The surface this binder covered lay toward the C-terminal end of its target, where helices and loops mixed nonpolar side chains with polar and charged ones. The target was 2-amino-4-hydroxy-6-hydroxymethyldihydropteridine pyrophosphokinase from Nitrosomonadales, an enzyme of folate synthesis, and the binder was a nanobody of 121 residues.

The target sequence: MHKIFIGLGSNLKNPQQKIKSAIQLIQEIDTVNLISQSSLYETPPIGFIDQPHFINAVIEISSPINFSDLLVNLLRVEEDFGRIRMQKNGPRTLDLDILLFDDLVLNSQTLTIPHPRMHERLFVLIPLLEISPLLSMPNHGSISTLIANLPTQDIKRIDS

The starting nanobody: QVQLVESGGGSVQAGGSLRLSCAASGYTEDIYVIAWFRQAPGKGDERVAVISTKKGETNYADSVKGRFTISQDNAKNTVYLQMNSLKPEDTALYYCASIPIRYGEPFRVNWGQGTQVTVSS

Computed backbone of the complex, before any changes:
């Protein structure tokens, strides 16, 4: 059984409901058990153009699934949400990322674990803290130390 | 807001002990983690100990493992750092930080002002 953390994000119409629906679909992947689910968090968009706020969450799952098959399943979940929201020039409605997979350190063209920028992103680290407060990552150390040393970022919890 | 006040610092000879306190006040039910950091002269900040206030789990820097113990008293909203077998290298400003997860408000780390520990040989 692998210990796996998945990041979820959405900034399109009804992003909270899309994240909740995505978690349900992930639980329906064969052999996957949901262990923990963070609250939903809201962050403003990054960049020069006003965009809707992002909603983010993190879940912990347990499964014997290998990381390649997991990636395929997560991509299919993302596409189902993109197909449902088929609009011209629309961005992807849902982002699913493998954040951590046991203590695996993997760097390939298709997948990097730990996720390459998670150690810099409070919208990943804060939900992780909520569900696994003493978690330590390969090569980056304790998430509580990472959070304490990062610049202030505008993030807030929006559900219980 | 959470306010953090450290106490218990002072001067001690090598081999001695001190107990630091980090008292939290304000809206403390959102605190998930309290950590002790130290800043020695000419060095960067080091996280020496951390406690998950909801679960009671703890972790320590290698430099203090076996000598320092972090604990909490929820009735007093206070976290303690028991420091035994002190060495001159432990001389530093010690301060605590809290990491809250607060509904509806922007996130921020809350820092205390610090308490000085000086260990003489």
């Amino acid at each position: 059984m692998h210990k796996i953390f998945i990041g979820l994000g959405s900034n399109l119409k009804n992003p909270q409901q899309k994240i909740k629906s995505a978690i349900q679909l992930i639980q329906e992947i064969d052999t996957v058990n949901l262990i923990s689910q963070s609250s939903l968090y809201e962050t403003p968009p990054i960049g020069f153009i006003d965009q809707p706020h992002f909603i983010n969450a993190v879940i912990e799952i347990s499964s014997p699934i290998n990381f390649s098959d997991l990636l395929v399943n997560l991509l299919r979940v993302e596409e189902d949400f993109g197909r449902i929201r088929m609009q011209k020039n629309g961005p992807r409605t849902l982002d699913l990322d493998i954040l951590l997979f046991d203590d695996l350190v993997l760097n390939s063209q298709t997948l990097t674990i730990p996720h390459p920028r998670m150690h810099e992103r409070l919208f990943v680290l804060i939900p992780l803290l909520e569900i696994s407060p003493l978690l330590s990552m390969p090569n980056h150390g304790s998430i509580s130390t990472l959070i304490a040393n990062l610049p202030t970022q505008d993030i807030k919890r929006i559900d219980s | 807001q959470v306010q953090l006040v450290e106490s218990g610092g002072g001067s001690v000879q090598a081999g001695g002990s001190l107990r630091l306190s980090c008292a939290a006040s304000g809206y403390t039910e959102d605190i998930y983690v309290i950590a002790w950091f130290r800043q020695a002269p000419g060095k960067g900040d080091e996280r020496v100990a951390v406690i998950s206030t909801k679960k009671g789990e703890t972790n320590y820097a290698d430099s203090v493992k076996g000598r320092f113990t972090i604990s909490q008293d929820n009735a007093k909203n206070t976290v303690y750092l028991q420091m035994n077998s002190l060495k001159p290298e432990d001389t530093a400003l010690y301060y605590c930080a809290s990491i809250p997860i607060r509904y509806g408000e922007p996130f921020r780390v809350n820092w205390g002002q610090g308490t000085q520990v000086t260990v003489s040989s």

Every structure and binding effect here came from a model's predictions, and none should be taken as an experimental finding. Residues are numbered sequentially along each chain, without an antibody numbering scheme. A script chose the swaps, and each candidate was built on and compared with the best design so far, which we will call the template.

## Candidate 1: position 55

We began in the binder's CDR2, where Lys55 rested against the target's Pro133. Consider Lys55 to Asn, which left predicted binding about where it was. The shorter asparagine kept no steady contact with the target, so the lysine's touch on the proline seems to have been worth little. The starting design remained the template.

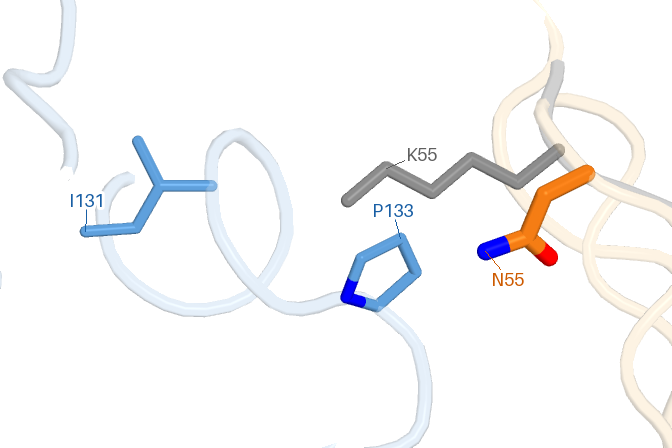
Lys55 to Asn near target Ile131 and Pro133, with the old side chain in gray, the new one in orange and target residues in blue. Dashes in these pictures mark polar contacts in a single prediction; the description keeps to bonds found in a majority of the models.

## Candidate 2: position 52

Nearby in CDR2, Ser52 sat against the target's Pro133 and Leu134. With Ser52 to Leu in place, the binder was predicted to fall far below the template. The model could no longer place it reliably. Leucine might seem a natural partner for two nonpolar residues, but there may have been too little room for it.

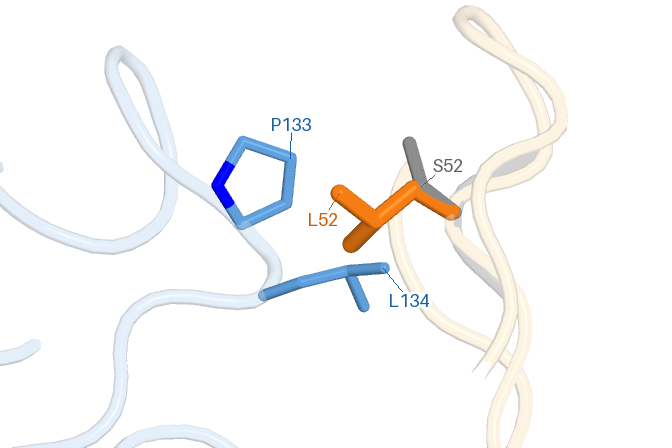
Ser52 to Leu, laid onto the template's pose, with target Pro133 and Leu134.

## Candidate 3: position 50

Val50, also in CDR2, made a nonpolar contact with the target's Leu134. The model said Val50 to Lys greatly weakened the interface. No dependable arrangement of the two proteins emerged. A long, charged side chain was probably a poor substitute for a compact one against leucine, since burying a charge means stripping away its water.

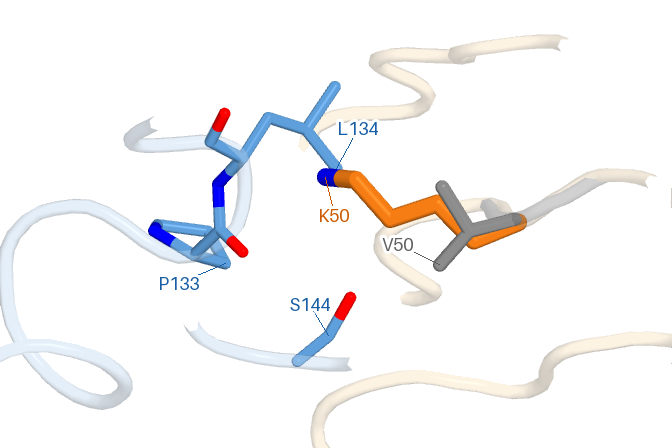
Val50 to Lys, laid onto the template's pose, with target Pro133, Leu134 and Ser144.

## Candidate 4: position 101

Over in CDR3, Ile101 touched the target's Tyr41, Ile126, Glu130 and Arg157. Consider Ile101 to Met, which made little difference to predicted binding. Methionine kept Ile126 and Glu130, traded Tyr41 for Leu129, and formed a backbone hydrogen bond to Arg157. The site apparently accepted either hydrophobic shape, and the template kept its isoleucine.

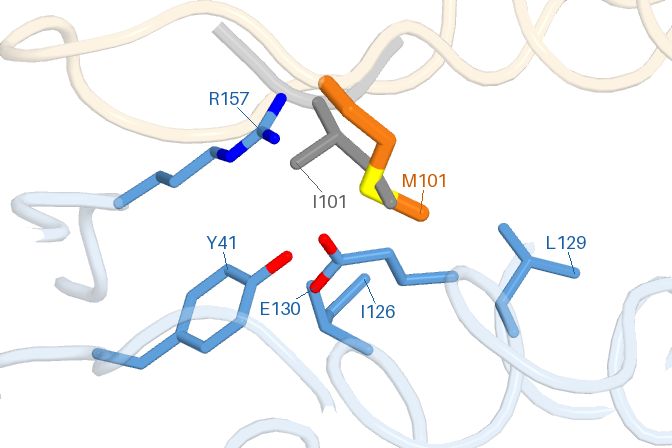
Ile101 to Met among target Tyr41, Ile126, Leu129, Glu130 and Arg157.

## Candidate 5: positions 50, 59 and 103

This candidate combined Val50 to Tyr and Asn59 to Gly in CDR2 with Tyr103 to Asp in CDR3. The valine had leaned on the target's Leu134, the asparagine had grazed it, and the tyrosine had lain against Ile158 and Asp159.

With these swaps in place, the binder appeared to underperform the template badly in the prediction. Its position became uncertain. An aspartate near the target's Asp159 could have been repelled, and a tyrosine could have crowded Leu134, but this candidate could not separate the causes.

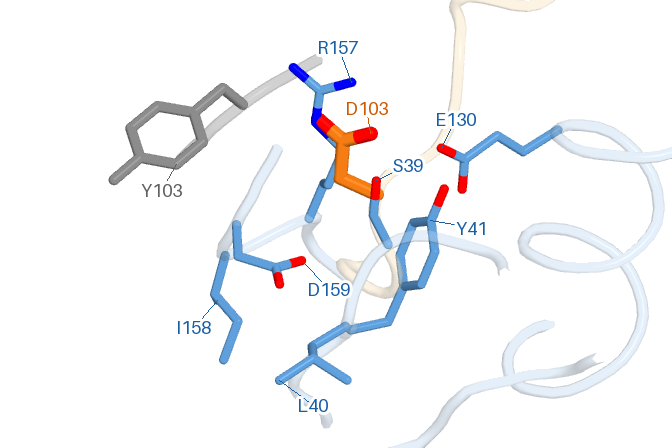
Tyr103 to Asp, laid onto the template's pose, with target residues including Tyr41, Arg157, Ile158 and Asp159.

## Candidate 6: position 33

In CDR1, Val33 met Leu129 on a target helix. The model said Val33 to Thr weakened the interface severely, and it gave no trustworthy complex. Threonine has nearly the shape of valine, with a hydroxyl replacing a methyl. That suggests polarity was the trouble, perhaps because the hydroxyl had no hydrogen-bond partner beside the leucine.

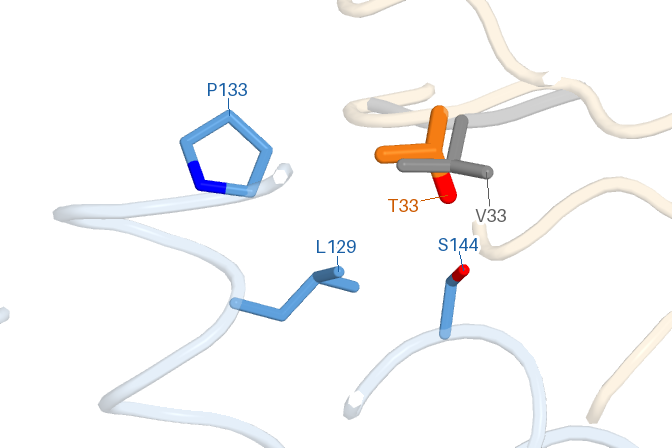
Val33 to Thr near target Leu129, Pro133 and Ser144.

## Candidate 7: position 103

Back in CDR3, Tyr103 lay along the target's Ile158 and Asp159. Consider Tyr103 to Phe, which improved predicted binding. The ring kept those neighbors and also touched Arg157. Only a hydroxyl had been removed, so the ring was probably the useful part, and it may have settled more easily without a polar tip. This candidate became the template.

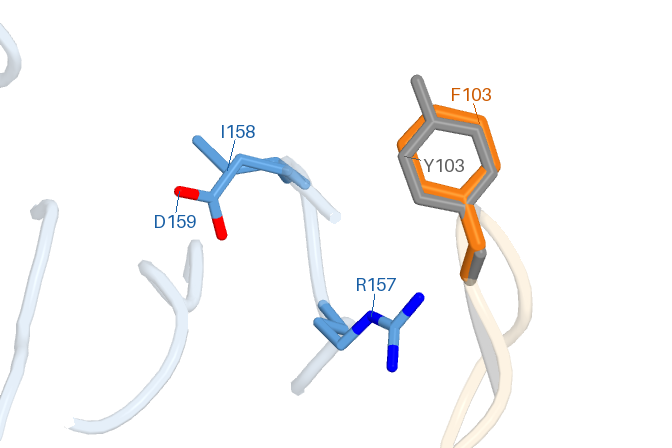
Tyr103 to Phe beside target Arg157, Ile158 and Asp159.

## Candidate 8: positions 57, 102 and 107

Here Glu57 to Met in CDR2 came with Arg102 to Trp and Phe107 to Tyr in CDR3. The glutamate had touched the target's Leu134, and the arginine had just brushed Arg157. The phenylalanine had nestled among Leu122, Ile126, Ile147 and Ile155, with a backbone-to-backbone hydrogen bond to Ile155.

With all three in place, the binder was expected to do far worse than the template. The model settled on no reliable binding mode, leaving no contacts from which to assign blame.

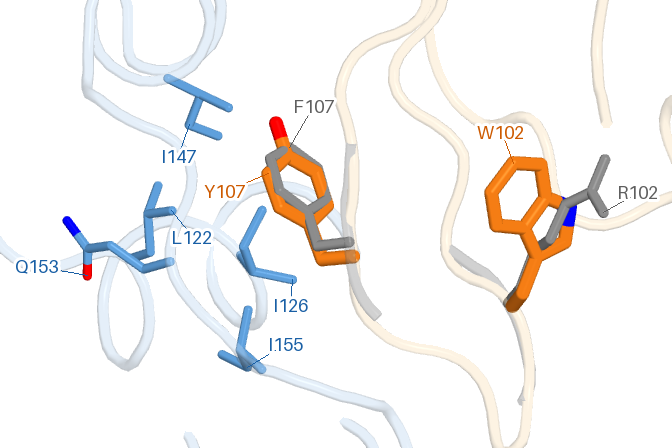
Phe107 to Tyr and Arg102 to Trp, with target Leu122, Ile126, Ile147, Gln153 and Ile155.

## Candidate 9: position 108

Arg108 in CDR3 had no lasting contact with the target. The model said Arg108 to Gly strengthened the interface. Glycine made no steady contact either, although the binder's Ser52 picked up a contact with the target's Leu134 relative to the template. The contacts did not really explain the gain; extra backbone freedom may have helped the loop settle. Gly108 joined Phe103 in the template.

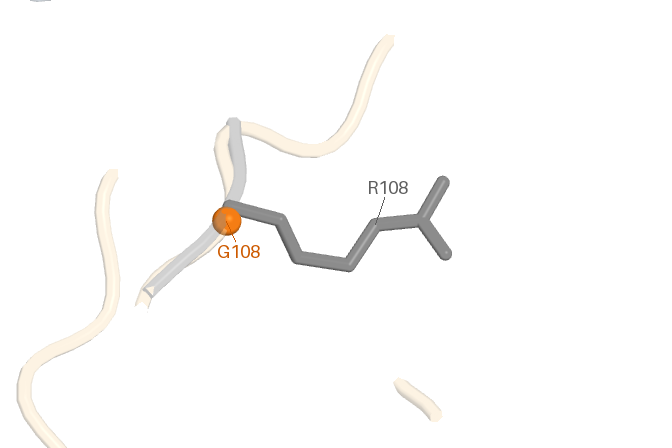
Arg108 to Gly, with no target residue close enough to be drawn.

## Candidate 10: position 57

Glu57 in CDR2 lay against the target's Leu134. Consider Glu57 to Lys, which sharply worsened predicted binding. The model lost confidence in where the binder sat. The swap reversed a charge, but the glutamate's partner had been an uncharged leucine, so the contacts offered no clear explanation.

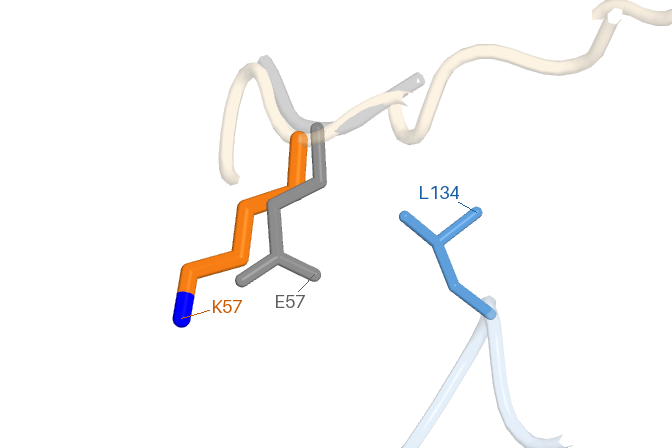
Glu57 to Lys beside target Leu134.

## Candidate 11: position 52

We returned to Ser52, tucked against the target's Pro133 and Leu134. With Ser52 to Asp in place, the binder appeared to underperform the template in the model. Aspartate still touched both residues, but the binder's Lys55 lost Pro133 and its Glu57 lost Leu134. A larger, charged group beside this nonpolar patch may have displaced the neighboring part of CDR2.

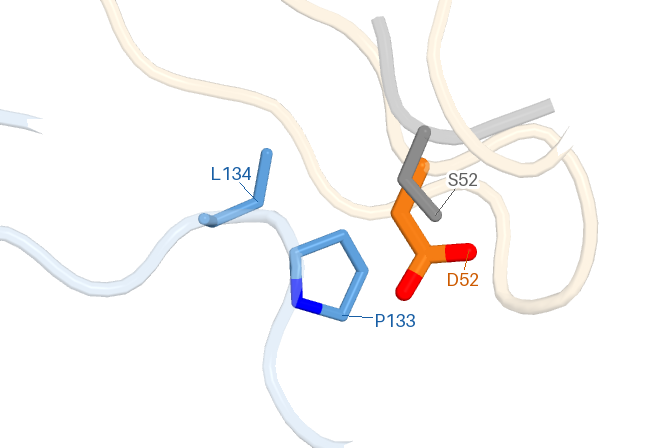
Ser52 to Asp against target Pro133 and Leu134.

## Candidate 12: position 50

Next came Val50 to Tyr on its own, replacing the CDR2 valine that met the target's Leu134. The model said this weakened the interface drastically, and it found no convincing placement. Like lysine, tyrosine is much longer than valine, so limited space was a plausible common cause. This swap might have been enough to account for candidate 5.

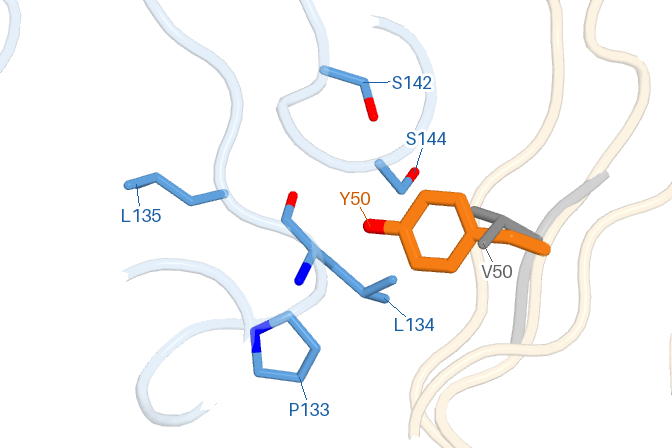
Val50 to Tyr, laid onto the template's pose, with target Pro133, Leu134, Leu135, Ser142 and Ser144.

## Candidate 13: positions 57, 100 and 107

This candidate brought together Glu57 to Lys in CDR2, and Pro100 to Trp and Phe107 to Tyr in CDR3. The glutamate had touched the target's Leu134, while the proline had no steady partner. The phenylalanine had sat among Leu122, Ile126, Ile147 and Ile155.

Consider the combination, which greatly improved predicted binding. Tyr107 kept Leu122, Ile126, Ile155 and the backbone hydrogen bond, while exchanging Ile147 for Thr152. Lys57 only skimmed Leu134, and Trp100 made no steady contact. Elsewhere, the binder's Val33 gained the target's Ser144 and its Pro106 gained Asp154, while its Val109 lost Ile147.

Replacing a proline may have reshaped CDR3, and tyrosine's hydroxyl may have suited the more polar neighborhood of Thr152. Yet no single swap could take the credit. Lys57 had fared very poorly alone, as had Tyr107 in other company, so context evidently mattered. All three entered the template.

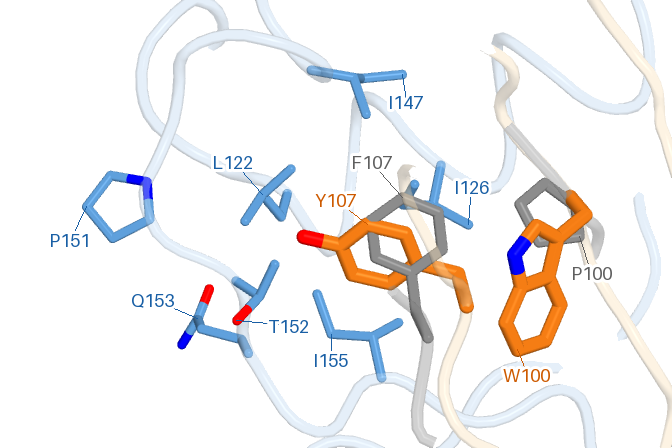
Phe107 to Tyr and Pro100 to Trp, with target residues including Leu122, Ile126, Ile147, Thr152 and Ile155.

## Candidate 14: positions 32, 50 and 57

Now Tyr32 to Arg in CDR1 accompanied Val50 to Thr and Lys57 to Thr in CDR2. The tyrosine had rested on the target's Glu130, the valine had met Leu134, and the lysine had lightly brushed that leucine.

With these in place, the binder was predicted to trail the template. Arg32 ended up near the target's Arg157, a like charge, while the threonines touched Leu134 much as their predecessors had. The binder's framework Arg47 lost its hydrogen bonds to the target's Ser142 and Ser144, and its Val33 lost Ser144. Repulsion and added polarity could both have contributed, though neither was isolated.

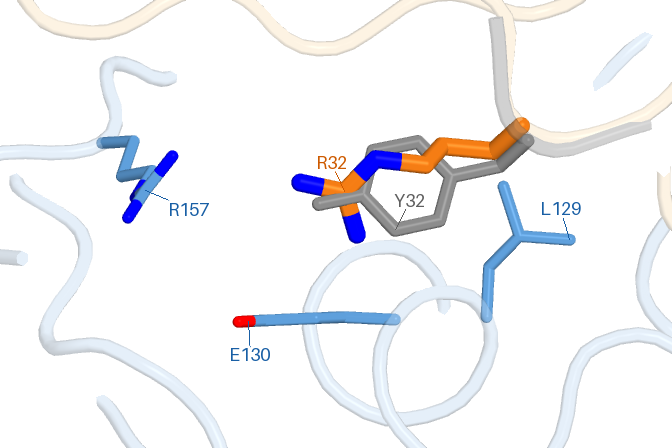
Tyr32 to Arg near target Leu129, Glu130 and Arg157.

## Candidate 15: position 52

Ser52 to Leu was tried again on the newer template, where the serine still sat against the target's Pro133 and Leu134. The model said it weakened the interface by a wide margin.

This time we could see leucine touching both residues, and contacts shifting around it. The binder's Tyr32 gained a hydrogen bond to the target's Glu130 backbone, its Phe37 reached Thr145, and its Asn59 reached Leu134. However, Val33 lost the target's Ser144, and hydrogen bonds vanished from Arg47 to Ser142 and from Lys55 to the Ile131 backbone. The extra bulk probably forced a poorer seating that the new contacts could not offset.

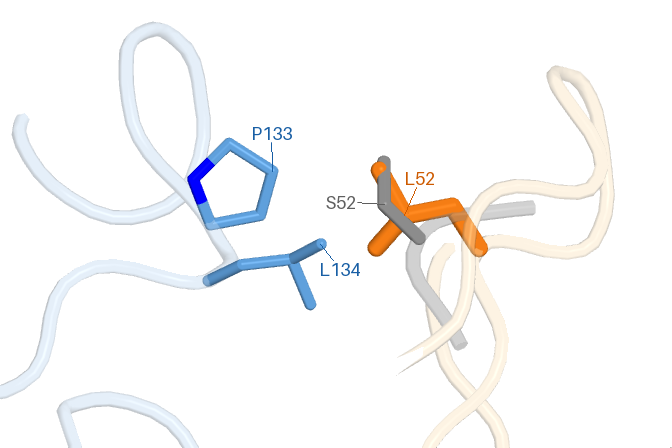
Ser52 to Leu against target Pro133 and Leu134.

## Candidate 16: positions 99, 103 and 109

Three CDR3 side chains grew together: Ile99 to Tyr, Phe103 to Trp and Val109 to Ile. Ile99 had fitted among the target's Leu129, Ser144 and Ile147. Phe103 had lain along Ile158, Asp159 and Ser160, and Val109 had touched Ala148.

Consider this set, which made predicted binding much worse. No reliable complex emerged. Crowding was a reasonable guess, although we could not tell at which position.

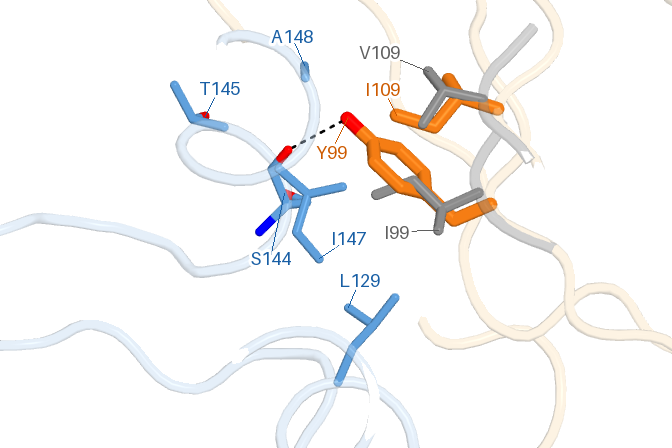
Ile99 to Tyr and Val109 to Ile, with target Leu129, Ser144, Thr145, Ile147 and Ala148.

## Candidate 17: position 32

In CDR1, Tyr32 rested against the target's Glu130. With Tyr32 to Leu in place, the binder appeared to roughly match the template in the prediction. Leucine kept Glu130 and added Leu129, while the binder's Val33 lost Ser144 and its Ile101 lost Glu130. Gains and losses may have canceled, and an aromatic ring seemed dispensable here. The template kept Tyr32.

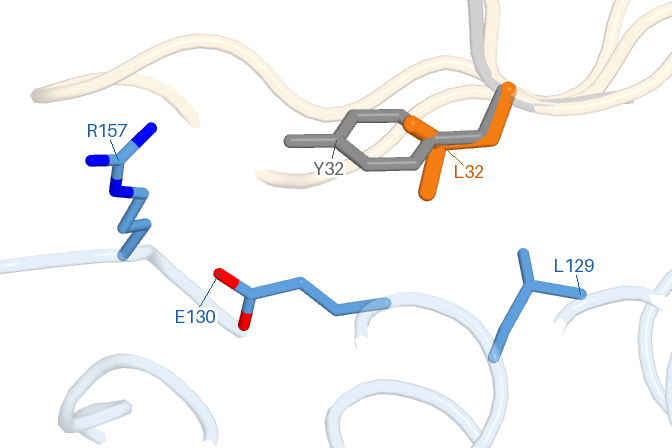
Tyr32 to Leu near target Leu129, Glu130 and Arg157.

## Candidate 18: positions 33, 102 and 103

Val33 to Asn in CDR1 was combined with Arg102 to Ile and Phe103 to Trp in CDR3. The valine had touched the target's Leu129, Pro133 and Ser144. The arginine had grazed Arg157, and the phenylalanine had lain against Ile158, Asp159 and Ser160.

The model said these swaps greatly weakened the interface, and it could not position the binder with confidence. A polar residue at 33 echoed the threonine result, but Trp103 had also appeared in candidate 16, so the cause remained open.

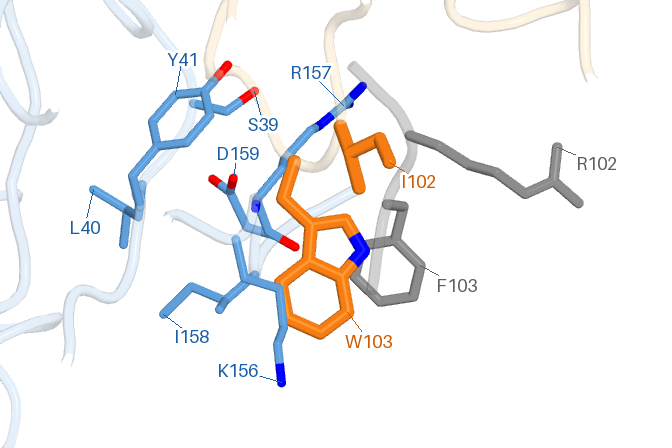
Phe103 to Trp and Arg102 to Ile, laid onto the template's pose, with target residues including Tyr41, Arg157, Ile158 and Asp159.

## What the target asked of a binder

The best design overall was candidate 13, carrying Glu57 to Lys, Pro100 to Trp, Tyr103 to Phe, Phe107 to Tyr and Arg108 to Gly. It was predicted to bind far better than the start, with a confidently modelled interface.

Its sequence: QVQLVESGGGSVQAGGSLRLSCAASGYTEDIYVIAWFRQAPGKGDERVAVISTKKGKTNYADSVKGRFTISQDNAKNTVYLQMNSLKPEDTALYYCASIWIRFGEPYGVNWGQGTQVTVSS

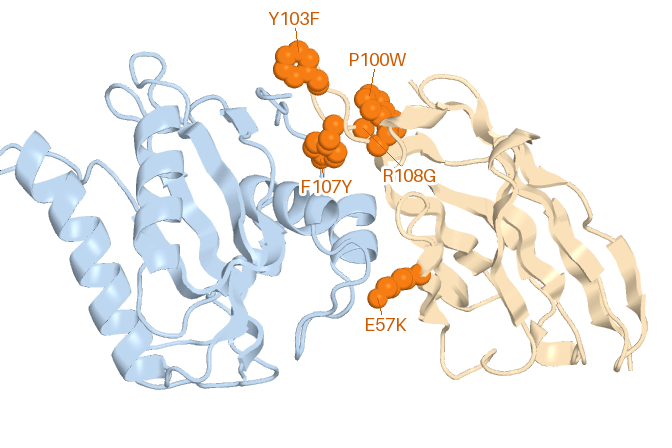
The whole final complex, with the target in pale blue, the binder in pale orange and the side chains that differ from the start as orange spheres.

The predictions favored an interface carried largely by CDR3. The binder's Ile99 met the target's Leu129 and Ile147, and either isoleucine or methionine at 101 covered Ile126 and Glu130. Phenylalanine beat tyrosine at 103, beside Ile158 and Asp159. An aromatic ring at 107 sat among Leu122, Ile126 and Ile155, while the binder's Gly104 and Tyr107 made backbone hydrogen bonds to the target's Arg157 and Ile155. Glycine was preferred to arginine at 108, whereas Lys57, Trp100 and Tyr107 were supported only as a set.

Around the target's Leu129, Pro133 and Leu134, the predictions favored compact binder side chains: nonpolar valines at 33 and 50, and a small serine at 52. Positions 32 and 55 were more forgiving, accepting leucine and asparagine respectively. The hydrogen bond from the binder's Arg47 to the target's Ser142 looked worth preserving, since weaker candidates lost it.

What the predictions advised against was polarity at 33, long or bulky side chains at 50, anything larger than serine among the swaps tried at 52, and Lys57 on its own. More tentatively, they disfavored a positive charge at 32, near the target's Arg157, and enlarging several CDR3 contact residues at once.